Q: What is the target?

A: A TfoX N-terminal domain-containing protein from Comamonadaceae, possibly just one domain of it. The site consists mostly of strands and loops, with aromatic side chains among lysines and arginines.

Q: Here is the target sequence: MSEASSQFVDFIVDRLSAIPRIARTRFFGGTGLSADATQFAMIMGSTVYFVVDKDTRPKYEELGSKCFAYDTKARRVQVRKYFEVPIEIIEDHEALAALARESVLVAQSLKKKPAGKRA

And the starting nanobody: EVQLVESGGGLVQPGGSLTLSCAASGFTVDDDFMAWYRQAPGKKRELVAGVMGIRNIDYMDSVKGRFTISRDNAKNSVYLQMNSLRAEDTAVYYCAALFFEPDKGDEIYWGQGTLVTVSS

Here is the predicted structure of the unmutated complex.
């Protein structure tokens, strides 16, 4: 897994100006972005992911976005709460701001639910 | 319930070695992000090393080449081999598990910590 360059992370954070006081945390081969202590995005390599739920995920799927995924010994794990933000959205300030604000709200809504194991 | 229990901390001279262990229960380590963090007095907790899936391993720059993270799936455990220890490695070391479940919040579970002191 390649680490995102600090230059790329700076670029993305600058484009997320609609979200005040973004905190950056070194996150396991990448960078997590948080608002009010709640992670709403992560950057892995050159890919930006936002948080979705069952209501917002279809919009990302219609854009052709894929979820974050990684391999284990047993299977490929798909992390369906983190979906790729397409480059055309990253380049569109209004669209990016709208998705980022939505991601923050979704992440805050999900925060109260404990993580569990999938069957 | 998820539990993480660290062991292996202690007092060691500069240049010495320690192996930290983290025994996990309530989940299987090979499906999750497992990591070691450390916190020195008066400092923020910082990532030391992490492993995700089969081969995704990350280290903070100052420990690369000196520390090695590994896991033993049969024992449901994660290890941190620490070699060439320096005074600045003195900290409480925490094992952590991060869960990315669909339609649920991200959670980080922490162990109780194990103290590593490097002094002459």
């Amino acid at each position: 897994m390649s680490e995102a360059s600090s230059q790329f992370v700076d670029f993305i954070v600058d484009r997320l100006s609609a979200i005040p006081r973004i905190a950056r945390t070194r996150f396991f081969g990448g960078t997590g972005l948080s608002a009010d202590a709640t992670q709403f995005a992560m950057i892995m390599g050159s890919t930006v992911y936002f948080v979705v739920d069952k209501d917002t995920r279809p919009k990302y799927e219609e854009l052709g976005s894929k979820c974050f995924a990684y391999d284990t010994k047993a299977r490929r794990v798909q992390v369906r709460k983190y979906f790729e933000v397409p480059i055309e959205i990253i380049e569109d300030h209004e669209a990016l701001a709208a998705l980022a604000r939505e991601s923050v709200l979704v992440a805050q809504s999900l925060k109260k639910k404990p993580a569990g194991k999938r069957a | 319930e998820v539990q993480l229990v660290e062991s292996g901390g202690g007092l060691v001279q500069p240049g010495g070695s320690l192996t930290l262990s983290c025994a996990a229960s309530g989940f299987t380590v090979d499906d999750d992000f497992m990591a070691w963090y450390r916190q020195a007095p008066g400092k923020k907790r910082e990532l030391v090393a992490g492993v995700m899936g089969i081969r995704n391993i990350d280290y903070m720059d100052s420990v690369k080449g000196r520390f090695t993270i590994s896991r033993d799936n049969a024992k449901n455990s994660v290890y941190l081999q620490m070699n060439s220890l320096r005074a600045e490695d003195t900290a409480v070391y925490y094992c952590a598990a991060l869960f990315f479940e669909p339609d649920k919040g991200d959670e980080i579970y922490w162990g109780q910590g194990t103290l590593v002191t490097v002094s002459s």

How should I read the comparisons?

A: All structures and shifts in binding are computed, not measured. Each candidate alters the baseline, the best binder so far, and replaces it only by improving on it. Numbering is sequential along each chain, not an antibody scheme.

Q: What does p.Phe27Tyr do?

A: The binder's Phe27, in CDR1, has no steady target contact. Computed binding is essentially unchanged. Tyrosine finds no partner either, which probably explains it.

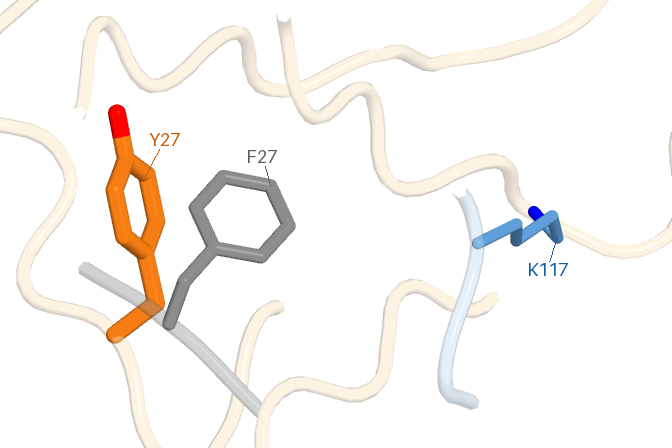
The change p.Phe27Tyr with target Lys117, showing the old side chain in gray, the new in orange and target residues in blue. Each close-up shows one of several predicted models, with close polar atoms joined by dashes; the description keeps to bonds found in a majority of the models.

Q: And p.Asp103Leu with p.Glu107Val, in CDR3?

A: Asp103 forms a salt bridge with target Arg57, while Glu107 rests against target Ala115 and hydrogen-bonds to its backbone. Predicted affinity decreases. No reliable pose emerges, though losing acidic groups beside a basic surface may hurt.

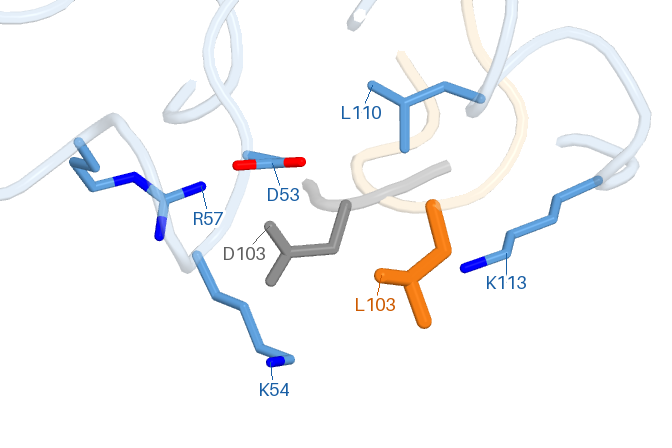
The change p.Asp103Leu, overlaid on the baseline pose, with target Lys54, Arg57 and Leu110.

Q: What about p.Phe100His?

A: This CDR3 ring nestles against target Phe27, Val79 and Tyr82. Computed binding goes down. The pose is uncertain, but histidine is probably too polar for that hydrophobic patch.

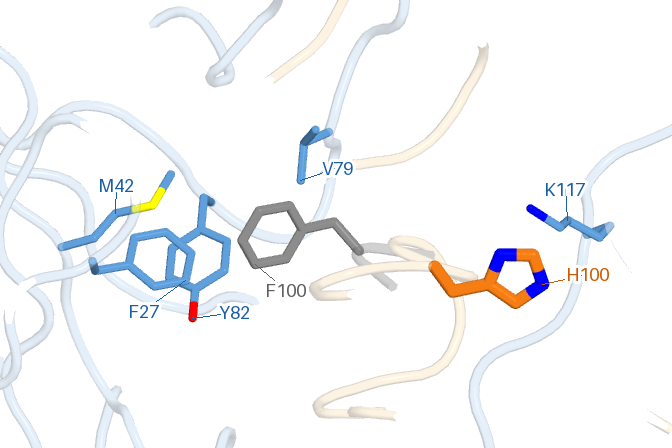
The change p.Phe100His, overlaid on the baseline pose, with target Phe27, Val79 and Tyr82.

Q: And p.Phe100Tyr with p.Lys104Tyr?

A: Besides that ring, this replaces Lys104, whose backbone hydrogen-bonds to target Lys81. The candidate underperforms in silico and cannot be placed confidently. The patch may disfavor a hydroxyl, though either change could be responsible.

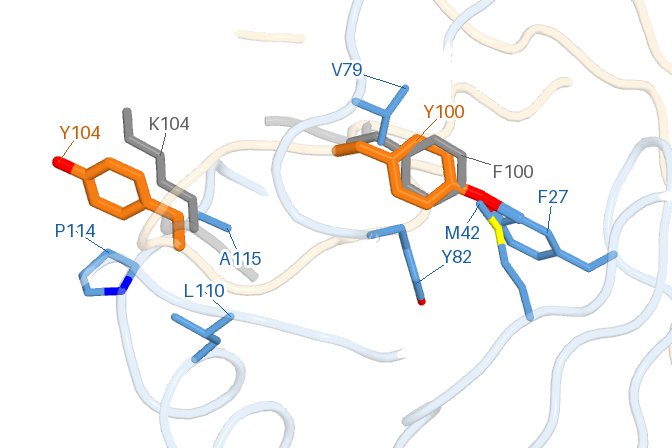
The changes p.Phe100Tyr and p.Lys104Tyr with target Phe27, Tyr82 and Leu110.

Q: How does p.Glu101Pro fare?

A: Glu101, in CDR3, lies against target Arg118 in a salt bridge. Predicted affinity increases greatly, making this the baseline. Pro101's backbone hydrogen-bonds to target Lys81, while binder Glu107 loses its packing against target Ala115. Proline plausibly stiffens the loop in a suitable shape.

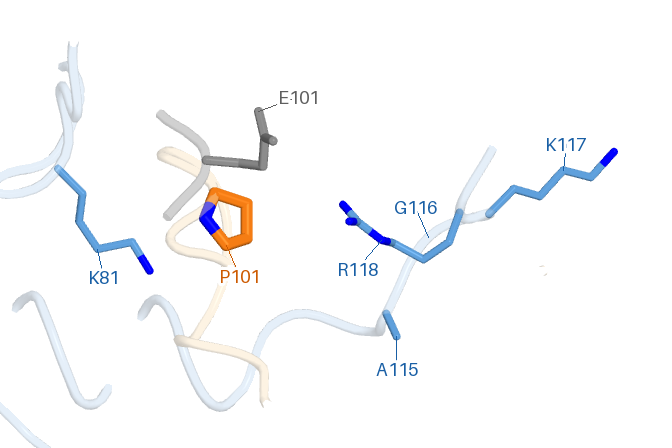
The change p.Glu101Pro with target Lys81 and Arg118.

Q: What of p.Pro101Ser with p.Tyr109Phe?

A: Pro101 makes that backbone bond, and Tyr109, also in CDR3, has no stable contact. Computed binding goes down sharply, with no dependable pose. Lost rigidity is a likely cause, although the changes are not separated.

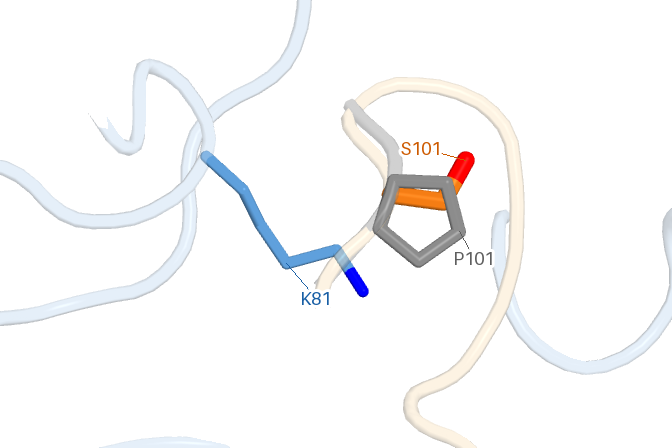
The change p.Pro101Ser with target Lys81.

Q: And p.Phe33Pro with p.Ile108Tyr?

A: Phe33, in CDR1, meets target Phe28, Phe68 and Tyr70, while Ile108, in CDR3, lacks a steady partner. The pair outperforms in silico and joins the baseline. Pro33 retains target Phe28 and Tyr70, and Tyr108 grazes target Phe27. These contacts do not explain the gain.

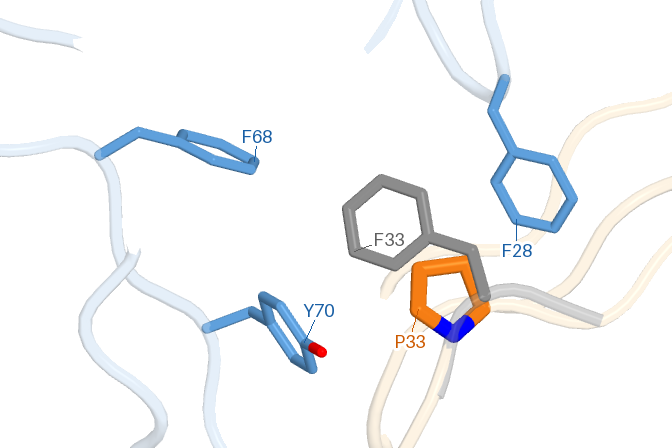
The change p.Phe33Pro with target Phe28, Phe68 and Tyr70.

Q: What about p.Pro33Trp with p.Asp103Tyr?

A: Pro33 sits against target Phe28 and Tyr70, and Asp103 now only brushes target Leu110. This is predicted to diminish binding greatly. Trp33 contacts target Phe27, Phe28 and Met44 but not Tyr70, while Tyr103 has no lasting contact. Added bulk or lost charge may be responsible.

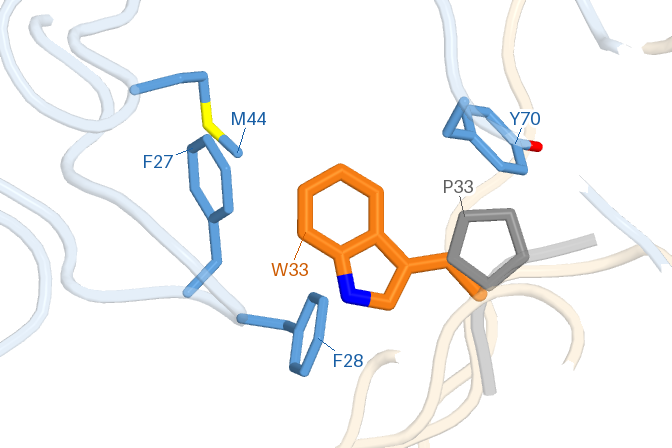
The change p.Pro33Trp with target Phe27, Phe28, Met44 and Tyr70.

Q: And p.Asp106Thr?

A: Asp106, in CDR3, forms a salt bridge with target Lys81, and both touches and hydrogen-bonds to target Tyr82. Predicted affinity decreases steeply. Thr106 keeps Tyr82 and reaches target Gln39, but the bridge disappears and the pose shifts. The negative charge apparently anchors the loop.

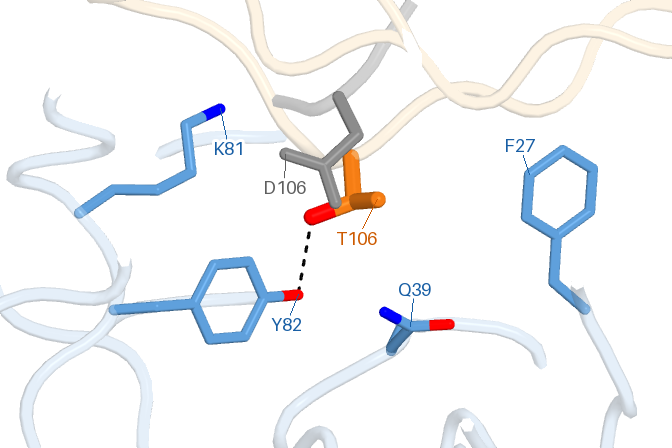
The change p.Asp106Thr with target Gln39, Lys81 and Tyr82.

Q: What does p.Val51Trp do?

A: Val51, in CDR2, only skims target Phe28. Computed binding goes down. Tryptophan adds no packing, and binder Arg71 now lies near target Lys73, so its bulk may indirectly bring like charges together.

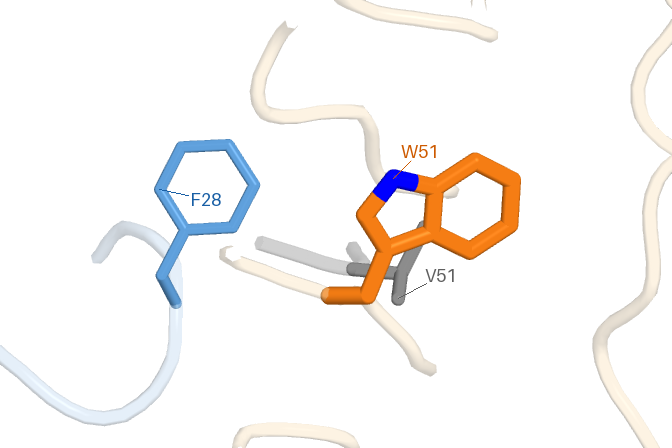
The change p.Val51Trp with target Phe28.

Q: How about p.Pro101Arg with p.Asp106Ser?

A: Both original residues engage target Lys81, and Asp106 also holds target Tyr82. The candidate underperforms severely in silico. Arg101 has no steady partner, Ser106 hardly reaches target Ala115, and binder Lys104 and Gly105 lose their backbone bonds to the target. The loop probably loses both stiffness and anchorage.

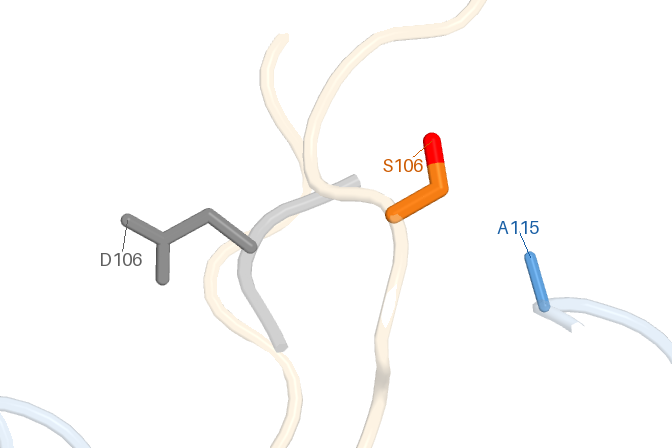
The change p.Asp106Ser with target Ala115, the baseline binder overlaid on the new pose.

Q: And p.Val51Leu with p.Asp58Leu, in CDR2?

A: Val51 grazes target Phe28. Asp58 forms a salt bridge with target Arg26 and touches target Gly29, but sits near the target's like-charged Glu3. Predicted affinity holds roughly level, so the baseline stays. Leu51 makes no steady contact, and Leu58 keeps Gly29. Relieved repulsion may offset the lost bridge.

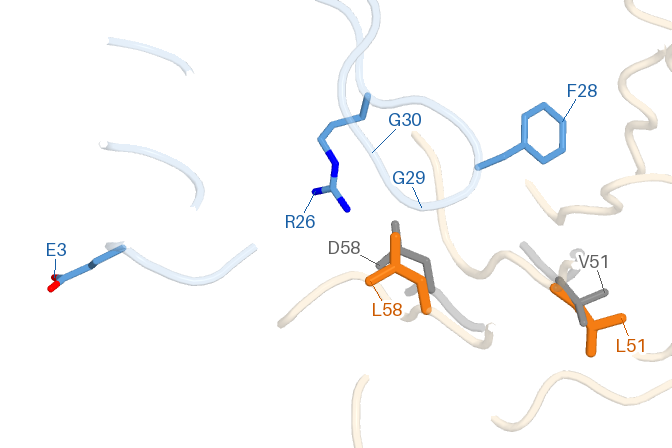
The changes p.Asp58Leu and p.Val51Leu with target Glu3, Arg26, Phe28 and Gly29.

Q: What of p.Asp31Thr with p.Asp32His, in CDR1?

A: Asp31's backbone hydrogen-bonds to target Tyr70, which Asp32 lightly touches. The pair is predicted to boost binding and is carried forward. Both contacts persist, and binder Asp30 gains a hydrogen bond to the backbone of target Ala74, suggesting a better-seated loop.

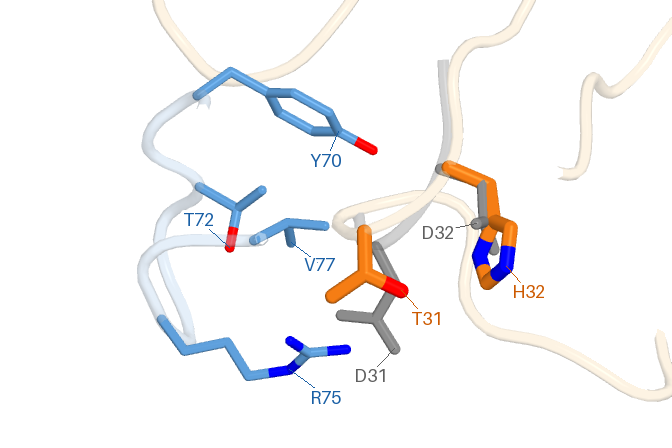
The changes p.Asp31Thr and p.Asp32His with target Tyr70, Thr72 and Arg75.

Q: And p.Thr31Asp with p.Glu107Gln?

A: Thr31 bonds to target Tyr70, and Glu107 just brushes target Ala115. Computed binding is about the same, so the baseline stands. Asp31 keeps the backbone bond and adds a salt bridge to target Arg75, perhaps offset by binder Asp30 losing target Ala74. Gln107 has no stable contact.

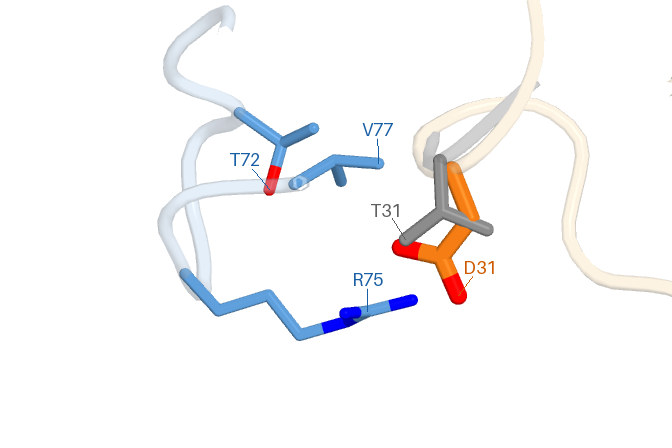
The change p.Thr31Asp with target Thr72, Arg75 and Val77.

Q: How do p.Gly53Ala and p.Gly105Asp fare together?

A: Gly53, in CDR2, skims target Tyr70, Asp71 and Thr72. Gly105, in CDR3, bonds backbone to backbone with target Leu110. Predicted affinity decreases sharply. Ala53 presses on Tyr70, and Asp105 keeps its bond, pairs with target Lys81 and touches target Lys111. However, binder Asp30 loses target Thr72 and Lys73. Filling either glycine position may strain its loop.

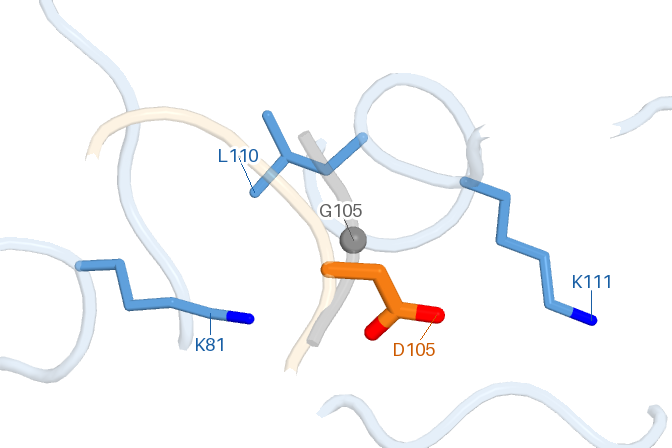
The change p.Gly105Asp with target Lys81, Leu110 and Lys111.

Q: And p.Met52Tyr with p.Pro102Tyr?

A: Met52, in CDR2, lies against target Phe28, Phe68 and Tyr70. Pro102, in CDR3, grazes target Lys81 and Leu110. Computed binding goes down. Tyr52 trades target Phe28 for Met44, and Tyr102 hydrogen-bonds to target Arg57 and touches target Arg80. Binder Asp30 loses target Lys73 and Ala74, so the larger rings may displace CDR1.

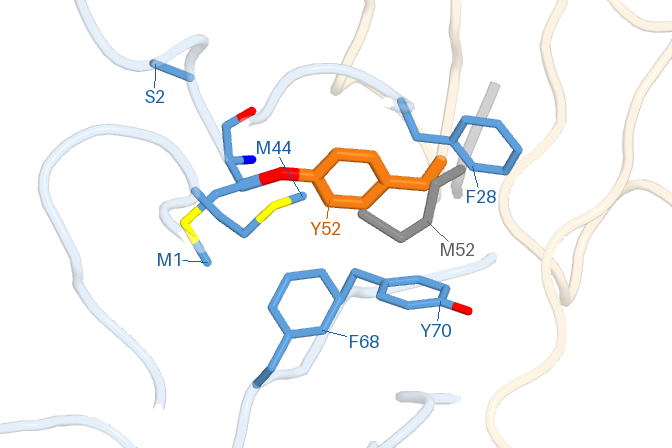
The change p.Met52Tyr with target Phe28, Met44, Phe68 and Tyr70.

Q: Which design ranks highest?

A: The one combining p.Asp31Thr, p.Asp32His, p.Phe33Pro, p.Glu101Pro and p.Ile108Tyr. Its interface is confidently modelled, and its predicted binding far exceeds the start's.

Its sequence is: EVQLVESGGGLVQPGGSLTLSCAASGFTVDTHPMAWYRQAPGKKRELVAGVMGIRNIDYMDSVKGRFTISRDNAKNSVYLQMNSLRAEDTAVYYCAALFFPPDKGDEYYWGQGTLVTVSS

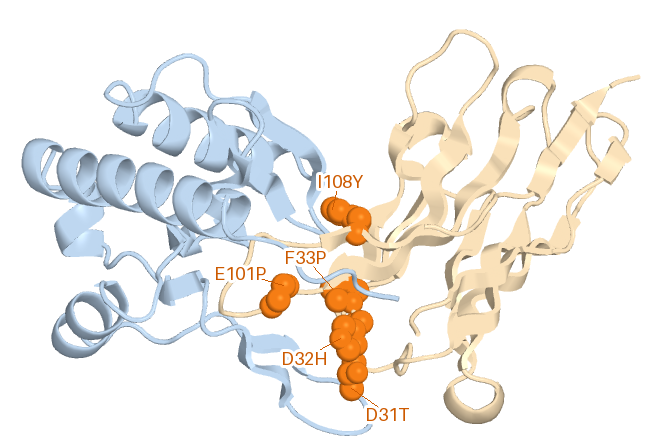
The whole complex, with the target pale blue, the binder pale orange and side chains differing from the start as orange spheres.

Q: What does this target want from a binder?

A: The predictions favor hydrophobic side chains on its aromatic patches: binder Phe100 against target Phe27, Val79 and Tyr82, and binder Pro33, Met52 and Leu98 around target Phe28. Single changes most strongly support proline at binder position 101 and aspartate at 106, both engaging target Lys81. Hydrogen bonds from binder Asp30 to the target's Thr72 to Ala74 loop also accompany the best design.

They disfavor polar replacements for binder Phe100, a neutral residue at 106 and tryptophan at 51. Paired changes caution, less firmly, against bulky replacements at binder positions 33, 52 and 102, and against filling Gly53 or Gly105, even when doing so adds contacts.